The target is an SgcJ/EcaC family oxidoreductase from Bacillales.

Target sequence: MNNQTIENVIKSLMNAWDAKNPKAFAEVFTKDAIFTNVLGDVAEGKEAIEQMHIFPFSGPLKDAHQTYVVTHIKWLSSDSAIADLRWEGFNQKIPGTDQVLPPRKGLINLAITFEDGKWKIAAGYNTDYTATYQRKGEKEEEVLTNYRPE

Starting minibinder: MPPRAVELDGYYVTAGPPTKQRGERHAGIQVFDLDRPELLAQFSAKLPDSPDDPKIVYVYIPKDDVELTLVITIDDDGRPVLEVRRRR

The two are predicted to dock like this:
């Protein structure tokens, strides 16, 4: 069990993100992988994961930069691990405009497995805890607008 | 497929391209403040099956004490169509 193996998978994912390349991004995943984005939309399968990233990479994220830190690696077996990383995104834009959002922050949880001779992501779950996150001393309530969907 | 967007009272609401999950079609919805650029809300909305069956979502924005009504339909190509109203 070598943590560097897991960190290399994460680096491949982040390199594809940096390149804004939906196909390369999806290739880091297994064929039947599941990915949940910050909106709670679920892509089922590598092809859906690629499709999910076409618009963001060509629009609001096109000129964006992000950093990340791997915070945890937990081995479940010799061929599977859970990894957590924190990300911070800069120069992201409101879709269809040139307006830049403040820096955004989030957490990605990844299930990484050895399959068909390669280490790949079997499942991913991305969260966004930016401006809706309640801070000490602020009177702004965390009104969970996602608690009032119709 | 380009996203749909609607502006009302300095709020900017977008619907991303449809995705499939568990046999359902969804679109990511985001609400922004355009005057002081900020993401105010984001969620996944199940799209209706036909143009005649709108989905209604209420979005509360605490900093302004505003409630938006989002009316989500689809066009003939299955793309999301947004209407935004203000209840208060």
């Amino acid at each position: 069990m070598n943590n560097q193996t897991i960190e290399n998978v994460i680096k491949s994912l982040m390199n594809a993100w940096d390149a804004k390349n939906p196909k390369a991004f999806a290739e880091v995943f297994t064929k039947d992988a599941i990915f949940t984005n910050v909106l709670g939309d679920v892509a089922e399968g590598k092809e859906a994961i690629e499709q999910m990233h076409i618009f963001p990479f060509s629009g609001p994220l096109k000129d964006a930069h992000q950093t990340y830190v791997v915070t945890h690696i937990k081995w479940l077996s010799s061929d599977s691990a859970i990894a957590d990383l924190r990300w911070e995104g800069f120069n992201q834009k409101i879709p269809g405009t040139d307006q830049v959002l403040p820096p955004r922050k989030g957490l990605i949880n990844l299930a990484i497995t050895f399959e068909d001779g390669k280490w790949k992501i079997a499942a991913g779950y991305n969260t966004d805890y930016t401006a809706t996150y309640q801070r000490k001393g602020e009177k702004e309530e965390e009104v969970l607008t996602n608690y009032r969907p119709e | 497929m380009p996203p749909r967007a609607v502006e009302l009272d300095g709020y900017y609401v977008t619907a991303g391209p449809p995705t499939k999950q568990r046999g359902e079609r969804h679109a990511g919805i985001q609400v922004f403040d355009l005057d002081r650029p900020e993401l105010l809300a984001q969620f996944s909305a199940k799209l209706p099956d036909s143009p005649d069956d709108p989905k209604i979502v209420y979005v509360y924005i605490p900093k302004d004490d505003v409630e938006l009504t989002l009316v989500i339909t689809i066009d003939d190509d299955g793309r999301p169509v947004l209407e935004v109203r203000r209840r208060r």

All structures and binding effects here are computed rather than measured, so they could be mistaken.

## Round 1: Y12W, F32R and V57G

Swapped into the starting design, Y12W, F32R and V57G sharply impair predicted binding. Originally, the binder's Tyr12 and Phe32 cover a target loop around Ile94 and Pro95, while its Val57 meets target Pro149. The variant cannot be placed reliably. Putting a charged arginine against that greasy loop is a plausible cause, but any of the three could contribute. The starting sequence remains the working design.

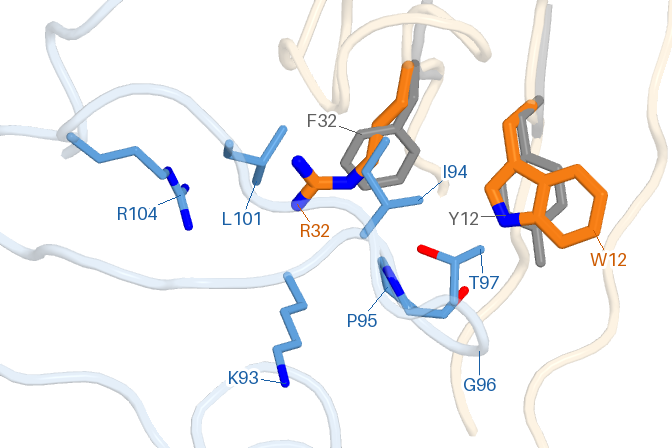
F32R and Y12W overlaid on the earlier pose near target Ile94, Pro95 and Leu101, with old side chains gray, new ones orange and target residues blue. Only one of the repeated predictions is pictured each time, with dashes for its possible hydrogen bonds; the text counts only contacts that most of the models share.

## Round 2: P17V

P17V appears to have little effect on predicted binding and is not kept. The binder's loop residue Pro17 rests against target Phe55, whereas valine finds no lasting partner, so this contact seems dispensable.

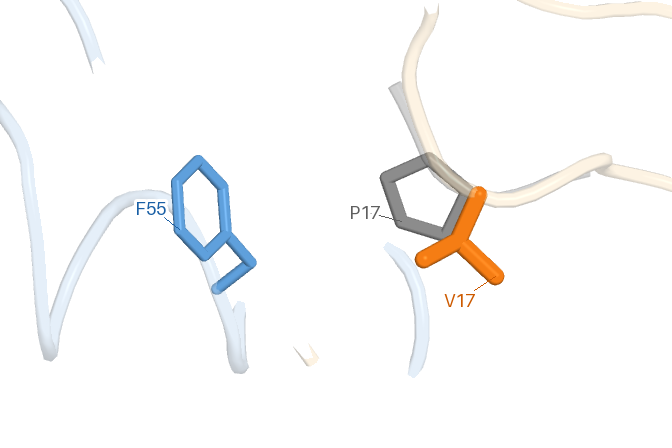
P17V beside target Phe55.

## Round 3: K63E

The binder is altered by K63E, and its modelled grip stays about as it was. Neither side chain at this loop position holds on to the target. The binder repositions, trading its Pro37 contact with target Gln99 for a hydrogen bond from its Leu34 backbone to the same residue. Lysine stays.

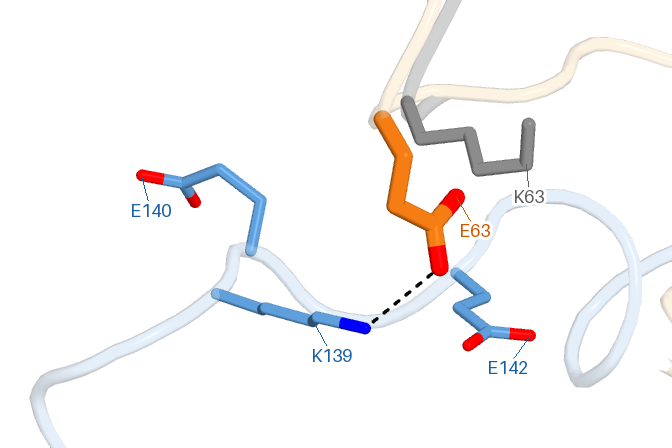
K63E with target Lys139, Glu140 and Glu142.

## Round 4: Y58E

For the Y58E variant, binding is predicted to persist essentially unchanged. The binder's strand residue Tyr58 only grazes target Thr145, Arg148 and Glu150, so there is probably little to lose. Glutamate makes no stable contact in the adjusted pose and is not adopted.

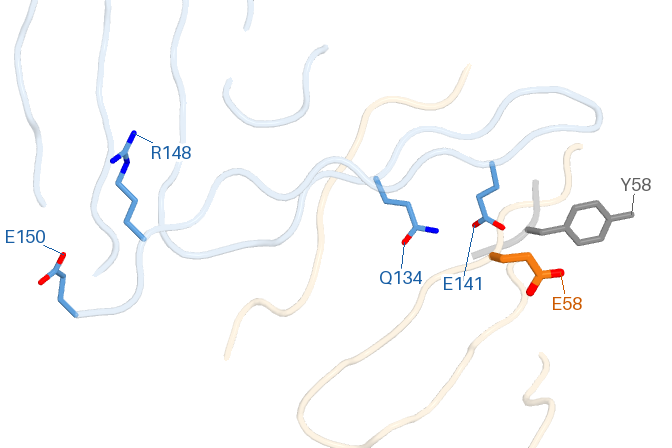
Y58E with target Gln134, Glu141, Arg148 and Glu150.

## Round 5: V59M

Judged against the working design, V59M confers no real change in computed binding. On the same binder strand, Val59 leans on target Thr145. With methionine the binder moves and that contact lapses, suggesting it contributes little. Valine stays.

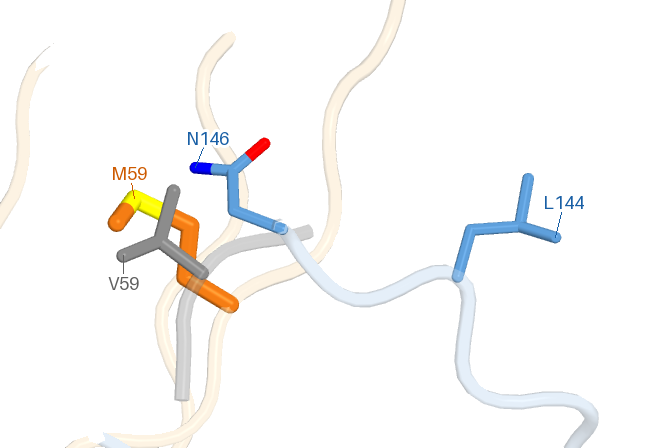
V59M near target Leu144 and Asn146, with the old binder overlaid on the new pose.

## Round 6: T19I, Q21Y and P37V

Introduced together, the strand mutations T19I, Q21Y and P37V boost predicted binding. Where the binder's Thr19 only brushes target Asp41, the larger, hydrophobic isoleucine settles against Asp41, Ala43 and Met52. Binder Tyr21 keeps glutamine's contact with target Val42 and extends to Glu44, while binder Val37 meets target Gln99 as proline did.

Hydrogen bonds also form from the binder's Leu34 backbone to target Gln99 and from its Gln42 to target Arg104. Broader packing likely helps, though no single mutation can take the credit. All three enter the working design.

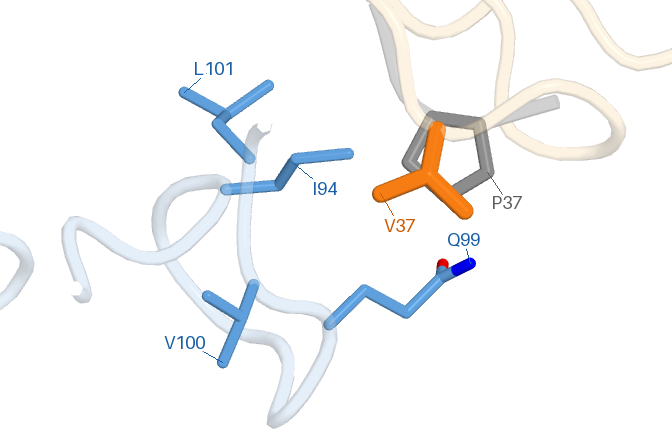
P37V with target Ile94, Gln99, Val100 and Leu101.

## Round 7: P3R, Y21F and E38Q

P3R, Y21F and E38Q appear to impair modelled binding and are dropped. Each position keeps its target neighbours: Phe55 for binder Arg3, Val42 and Glu44 for binder Phe21, and a faint touch of Leu101 for binder Gln38. The binder does move, and its Ile19 leaves target Ala43. The altered charges or missing hydroxyl may matter, but the contacts single out no cause.

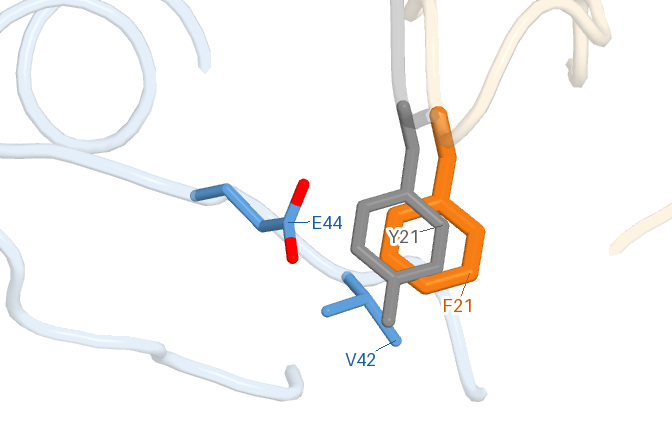
Y21F beside target Val42 and Glu44.

## Round 8: L34V, P62N and R87L

The binder receives L34V, P62N and R87L, and its predicted grip loosens greatly. In a binder loop, Val34 keeps the backbone hydrogen bond to target Gln99 but, being shorter than leucine, no longer reaches Ile94. Binder positions 62 and 87 have little or no contact to give up.

As the binder resettles, its Leu39 gains target Ala131, but its Ile19 loses target Ala43 and its Gln42 loses target Arg104. The damage may be spread across several sites, and the set is discarded.

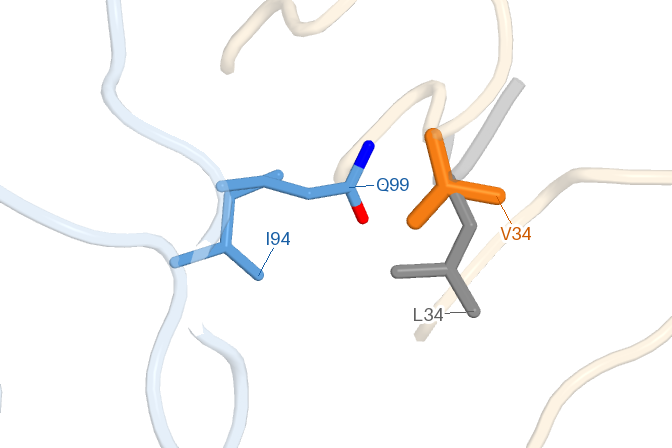
L34V beside target Ile94 and Gln99.

## Round 9: K63H

For the K63H variant, binding is expected to stay about level. Like lysine and glutamate, histidine finds no regular target partner from this loop, which probably explains the tolerance. The working design is unchanged.

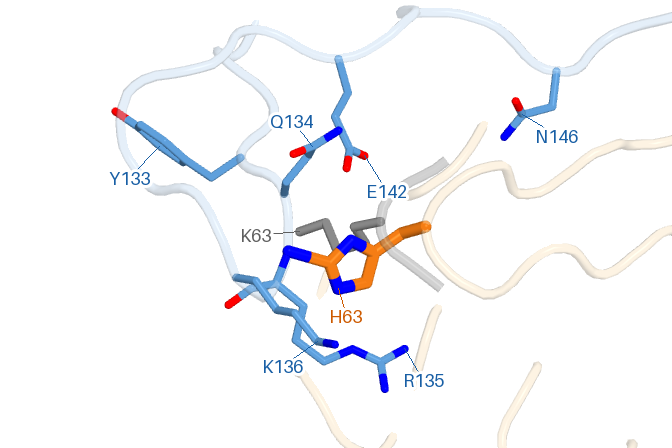
K63H with target Tyr133 through Lys136, Glu142 and Asn146.

## Round 10: L34F

Compared with the working design, L34F confers diminished predicted binding. Phenylalanine keeps leucine's contact with target Ile94 and the backbone bond to Gln99, and adds packing against Thr97 and Gln99. Binder Val37 also gains target Ile94 and Leu101. These extra contacts do not explain the decline, though the rigid ring may fit less comfortably. Leucine stays.

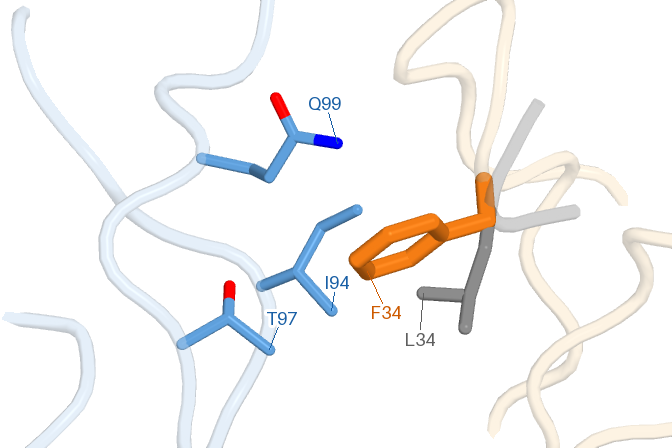
L34F with target Ile94, Thr97 and Gln99.

## Round 11: Y58E

Swapped into the current working design, Y58E does not appreciably alter computed binding. This time neither tyrosine nor glutamate engages the target consistently, fitting a peripheral role for the position. The mutation is again left out.

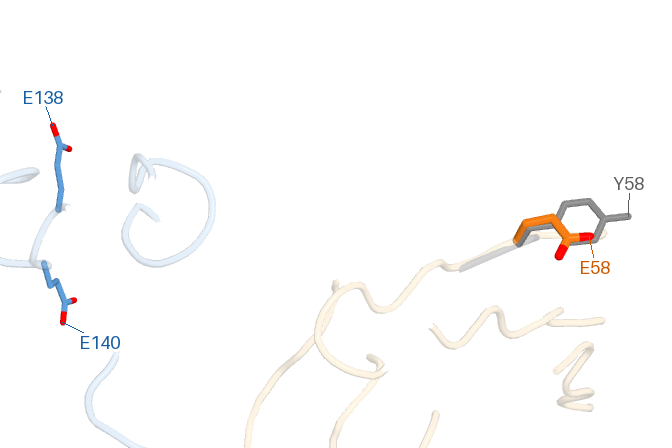
Y58E with target Glu138 and Glu140.

## Round 12: S44T

S44T appears to weaken predicted binding. The binder's strand residue Ser44 pairs backbone to backbone with target Leu39, nestles against Gly40 and Asp41, and hydrogen bonds to Asp41. Threonine preserves the bonds but loses the packing against Asp41, and binder Ile19 slips off target Ala43. Even an extra methyl group may be too much here, so serine stays.

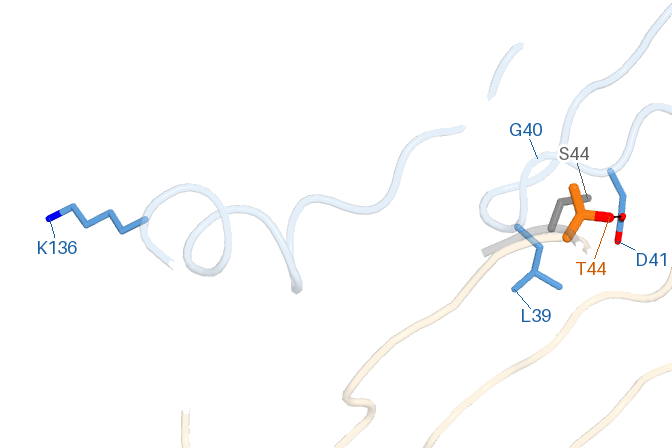
S44T with target Leu39, Gly40, Asp41 and Lys136.

## Round 13: P3F

The binder is altered by P3F, and its modelled grip tightens. Proline at this loop position contacts only target Phe55. With some movement of the binder, phenylalanine spans target Phe55, Pro95 and Gly96. Its large nonpolar ring probably helps by bridging two target patches, which neither proline nor the earlier arginine does. P3F joins the working design.

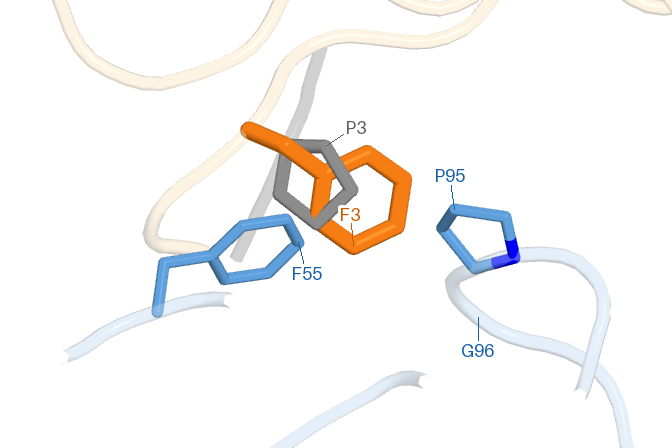
P3F with target Phe55, Pro95 and Gly96.

## Round 14: P17R, E38Q and Q42R

For the variant carrying P17R, E38Q and Q42R, predicted binding deteriorates severely. The binder's strand residue Gln42 hydrogen bonds to both Arg104 and Asp128 of the target, a job suited to an amide that can accept and donate. Arginine loses those bonds and brings a positive charge close to Arg104.

Meanwhile, binder Arg17 trades target Phe55 for a hydrogen bond to Gln51, binder position 38 stays marginal, and the pose changes. Repulsion is a likely contributor, although it is not tested alone. None is kept.

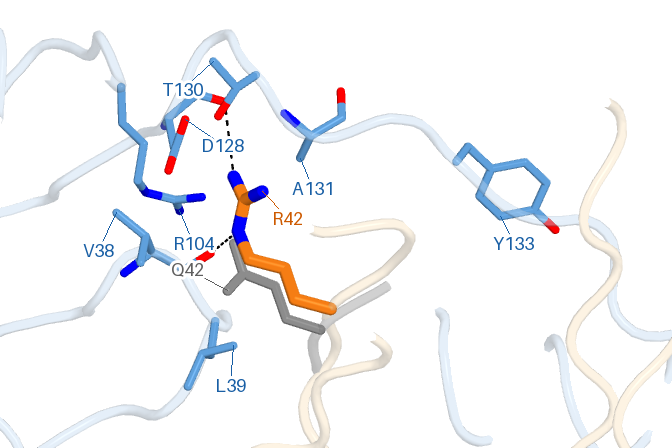
Q42R among target residues including Val38, Leu39, Arg104 and Asp128.

## Round 15: R22N, G28Y and S44Y

Judged against the working design, R22N, G28Y and S44Y confer much weaker computed binding. The binder loses its Arg22 salt bridge to target Glu44, its Gly28 backbone bond to target Asp41, and its Ser44 backbone pairing with target Leu39.

In the new pose, binder Asn22 bonds to target Val42, binder Tyr28 meets target Phe55 and Pro60, and binder Tyr44 reaches target Met52. Bulky rings replacing two tiny strand residues probably disrupt the close fit. The set is rejected.

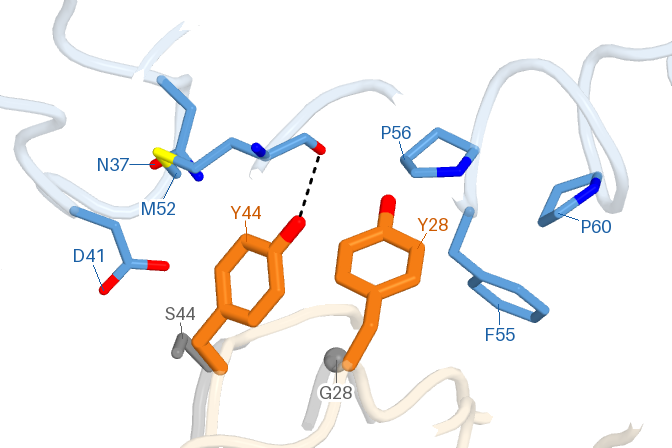
S44Y and G28Y near target Asp41, Met52, Phe55 and Pro60, with the old binder overlaid on the new pose.

## Round 16: S44R, V57L and V59Y

Placed in the working design, S44R, V57L and V59Y badly impair predicted binding and are dropped. Binder Arg44 forms a salt bridge with target Asp41, but the backbone pairing with Leu39 disappears, and binder Ile19 loses all its packing as the pose changes. Binder Leu57 only skims the target's tail, where binder Tyr59 picks up Asn146. A new salt bridge seems poor compensation for a snug fit.

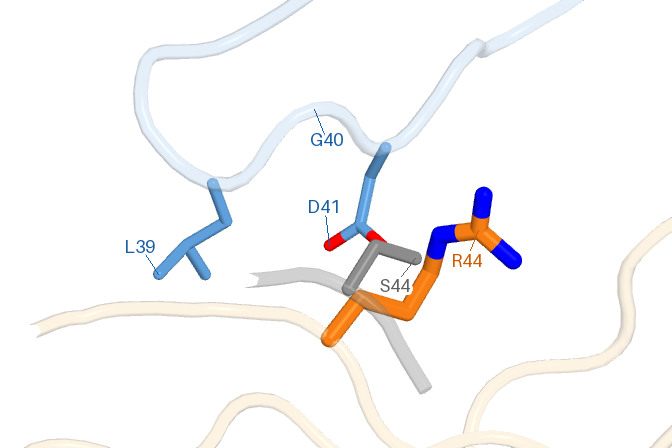
S44R with target Leu39, Gly40 and Asp41.

## Round 17: L39I

L39I appears to leave modelled binding much the same. The binder's strand residue Leu39 lightly touches target Leu101, Arg104 and Thr130. Isoleucine sits more firmly against the first two, but binder Gln42 loses target Val38, perhaps cancelling the gain. Leucine stays.

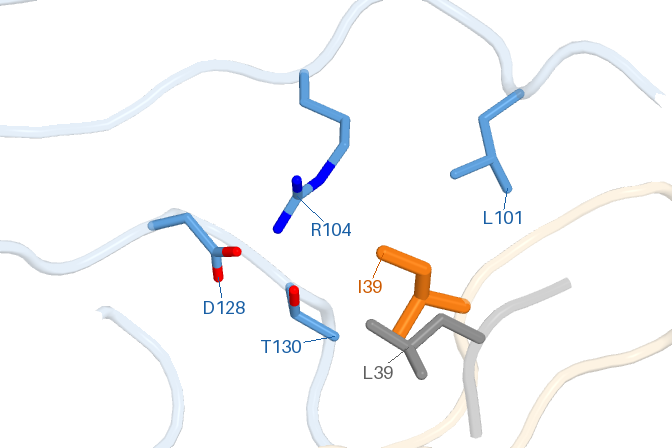
L39I with target Leu101, Arg104, Asp128 and Thr130.

## Round 18: Y12K, Y21Q and R22L

The binder takes on Y12K, Y21Q and R22L, and its predicted grip loosens. Binder Lys12 retains the hydrogen bond to the target's Pro95 backbone but lacks tyrosine's packing against Ile94 and Thr97. Binder Gln21 exchanges packing against target Val42 and Glu44 for an Asp41 contact and a bond to the Val42 backbone. Uncharged Leu22 on the binder still touches target Glu44 but cannot form the salt bridge. The binder also moves, and any of these losses could matter. None is carried forward.

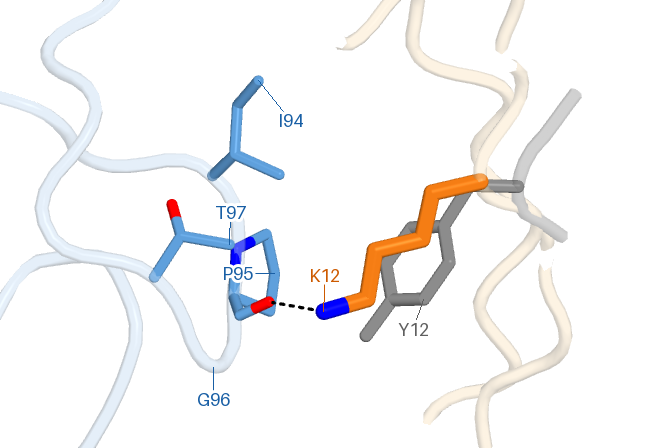
Y12K with target Ile94, Pro95, Gly96 and Thr97.

## The resulting design

The best design carries P3F, T19I, Q21Y and P37V and is predicted to bind far better than the start, with a confidently modelled interface.

Final sequence: MPFRAVELDGYYVTAGPPIKYRGERHAGIQVFDLDRVELLAQFSAKLPDSPDDPKIVYVYIPKDDVELTLVITIDDDGRPVLEVRRRR

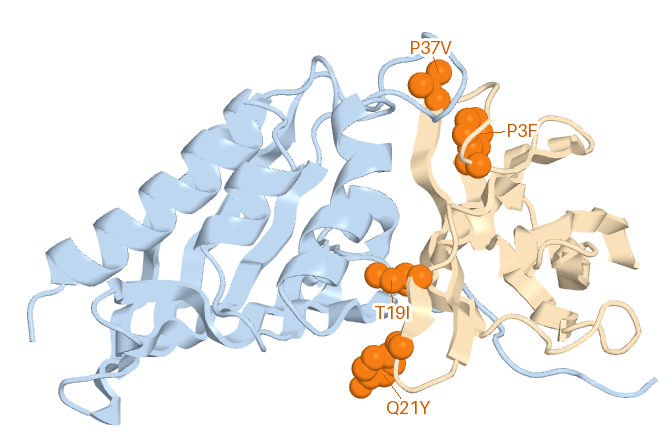
The whole final complex, with the target pale blue, the binder pale orange and side chains that differ from the start as orange spheres.

## What this target wants

The predictions favor a close fit along the target from Val38 to Glu44. On the binder, that means small residues at Ser44 and probably Gly28, whose backbones bond to this stretch, and a neutral amide at Gln42 linking target Arg104 and Asp128. The binder's hydrophobic Ile19, aromatic Tyr21 and positive Arg22 extend this surface. Of these positions, only 44 is tested alone.

At the target loop from Ile94 to Leu101, the predictions favor nonpolar cover from the binder: a ring at position 3 that also reaches target Phe55, probably the aromatic Tyr12 and Phe32, and a medium-sized leucine at 34.

They disfavor extra bulk at binder positions 44 and 34, and probably positive charge at 32 or 42. The single mutations at binder positions 17, 39, 58, 59 and 63 make little predicted difference.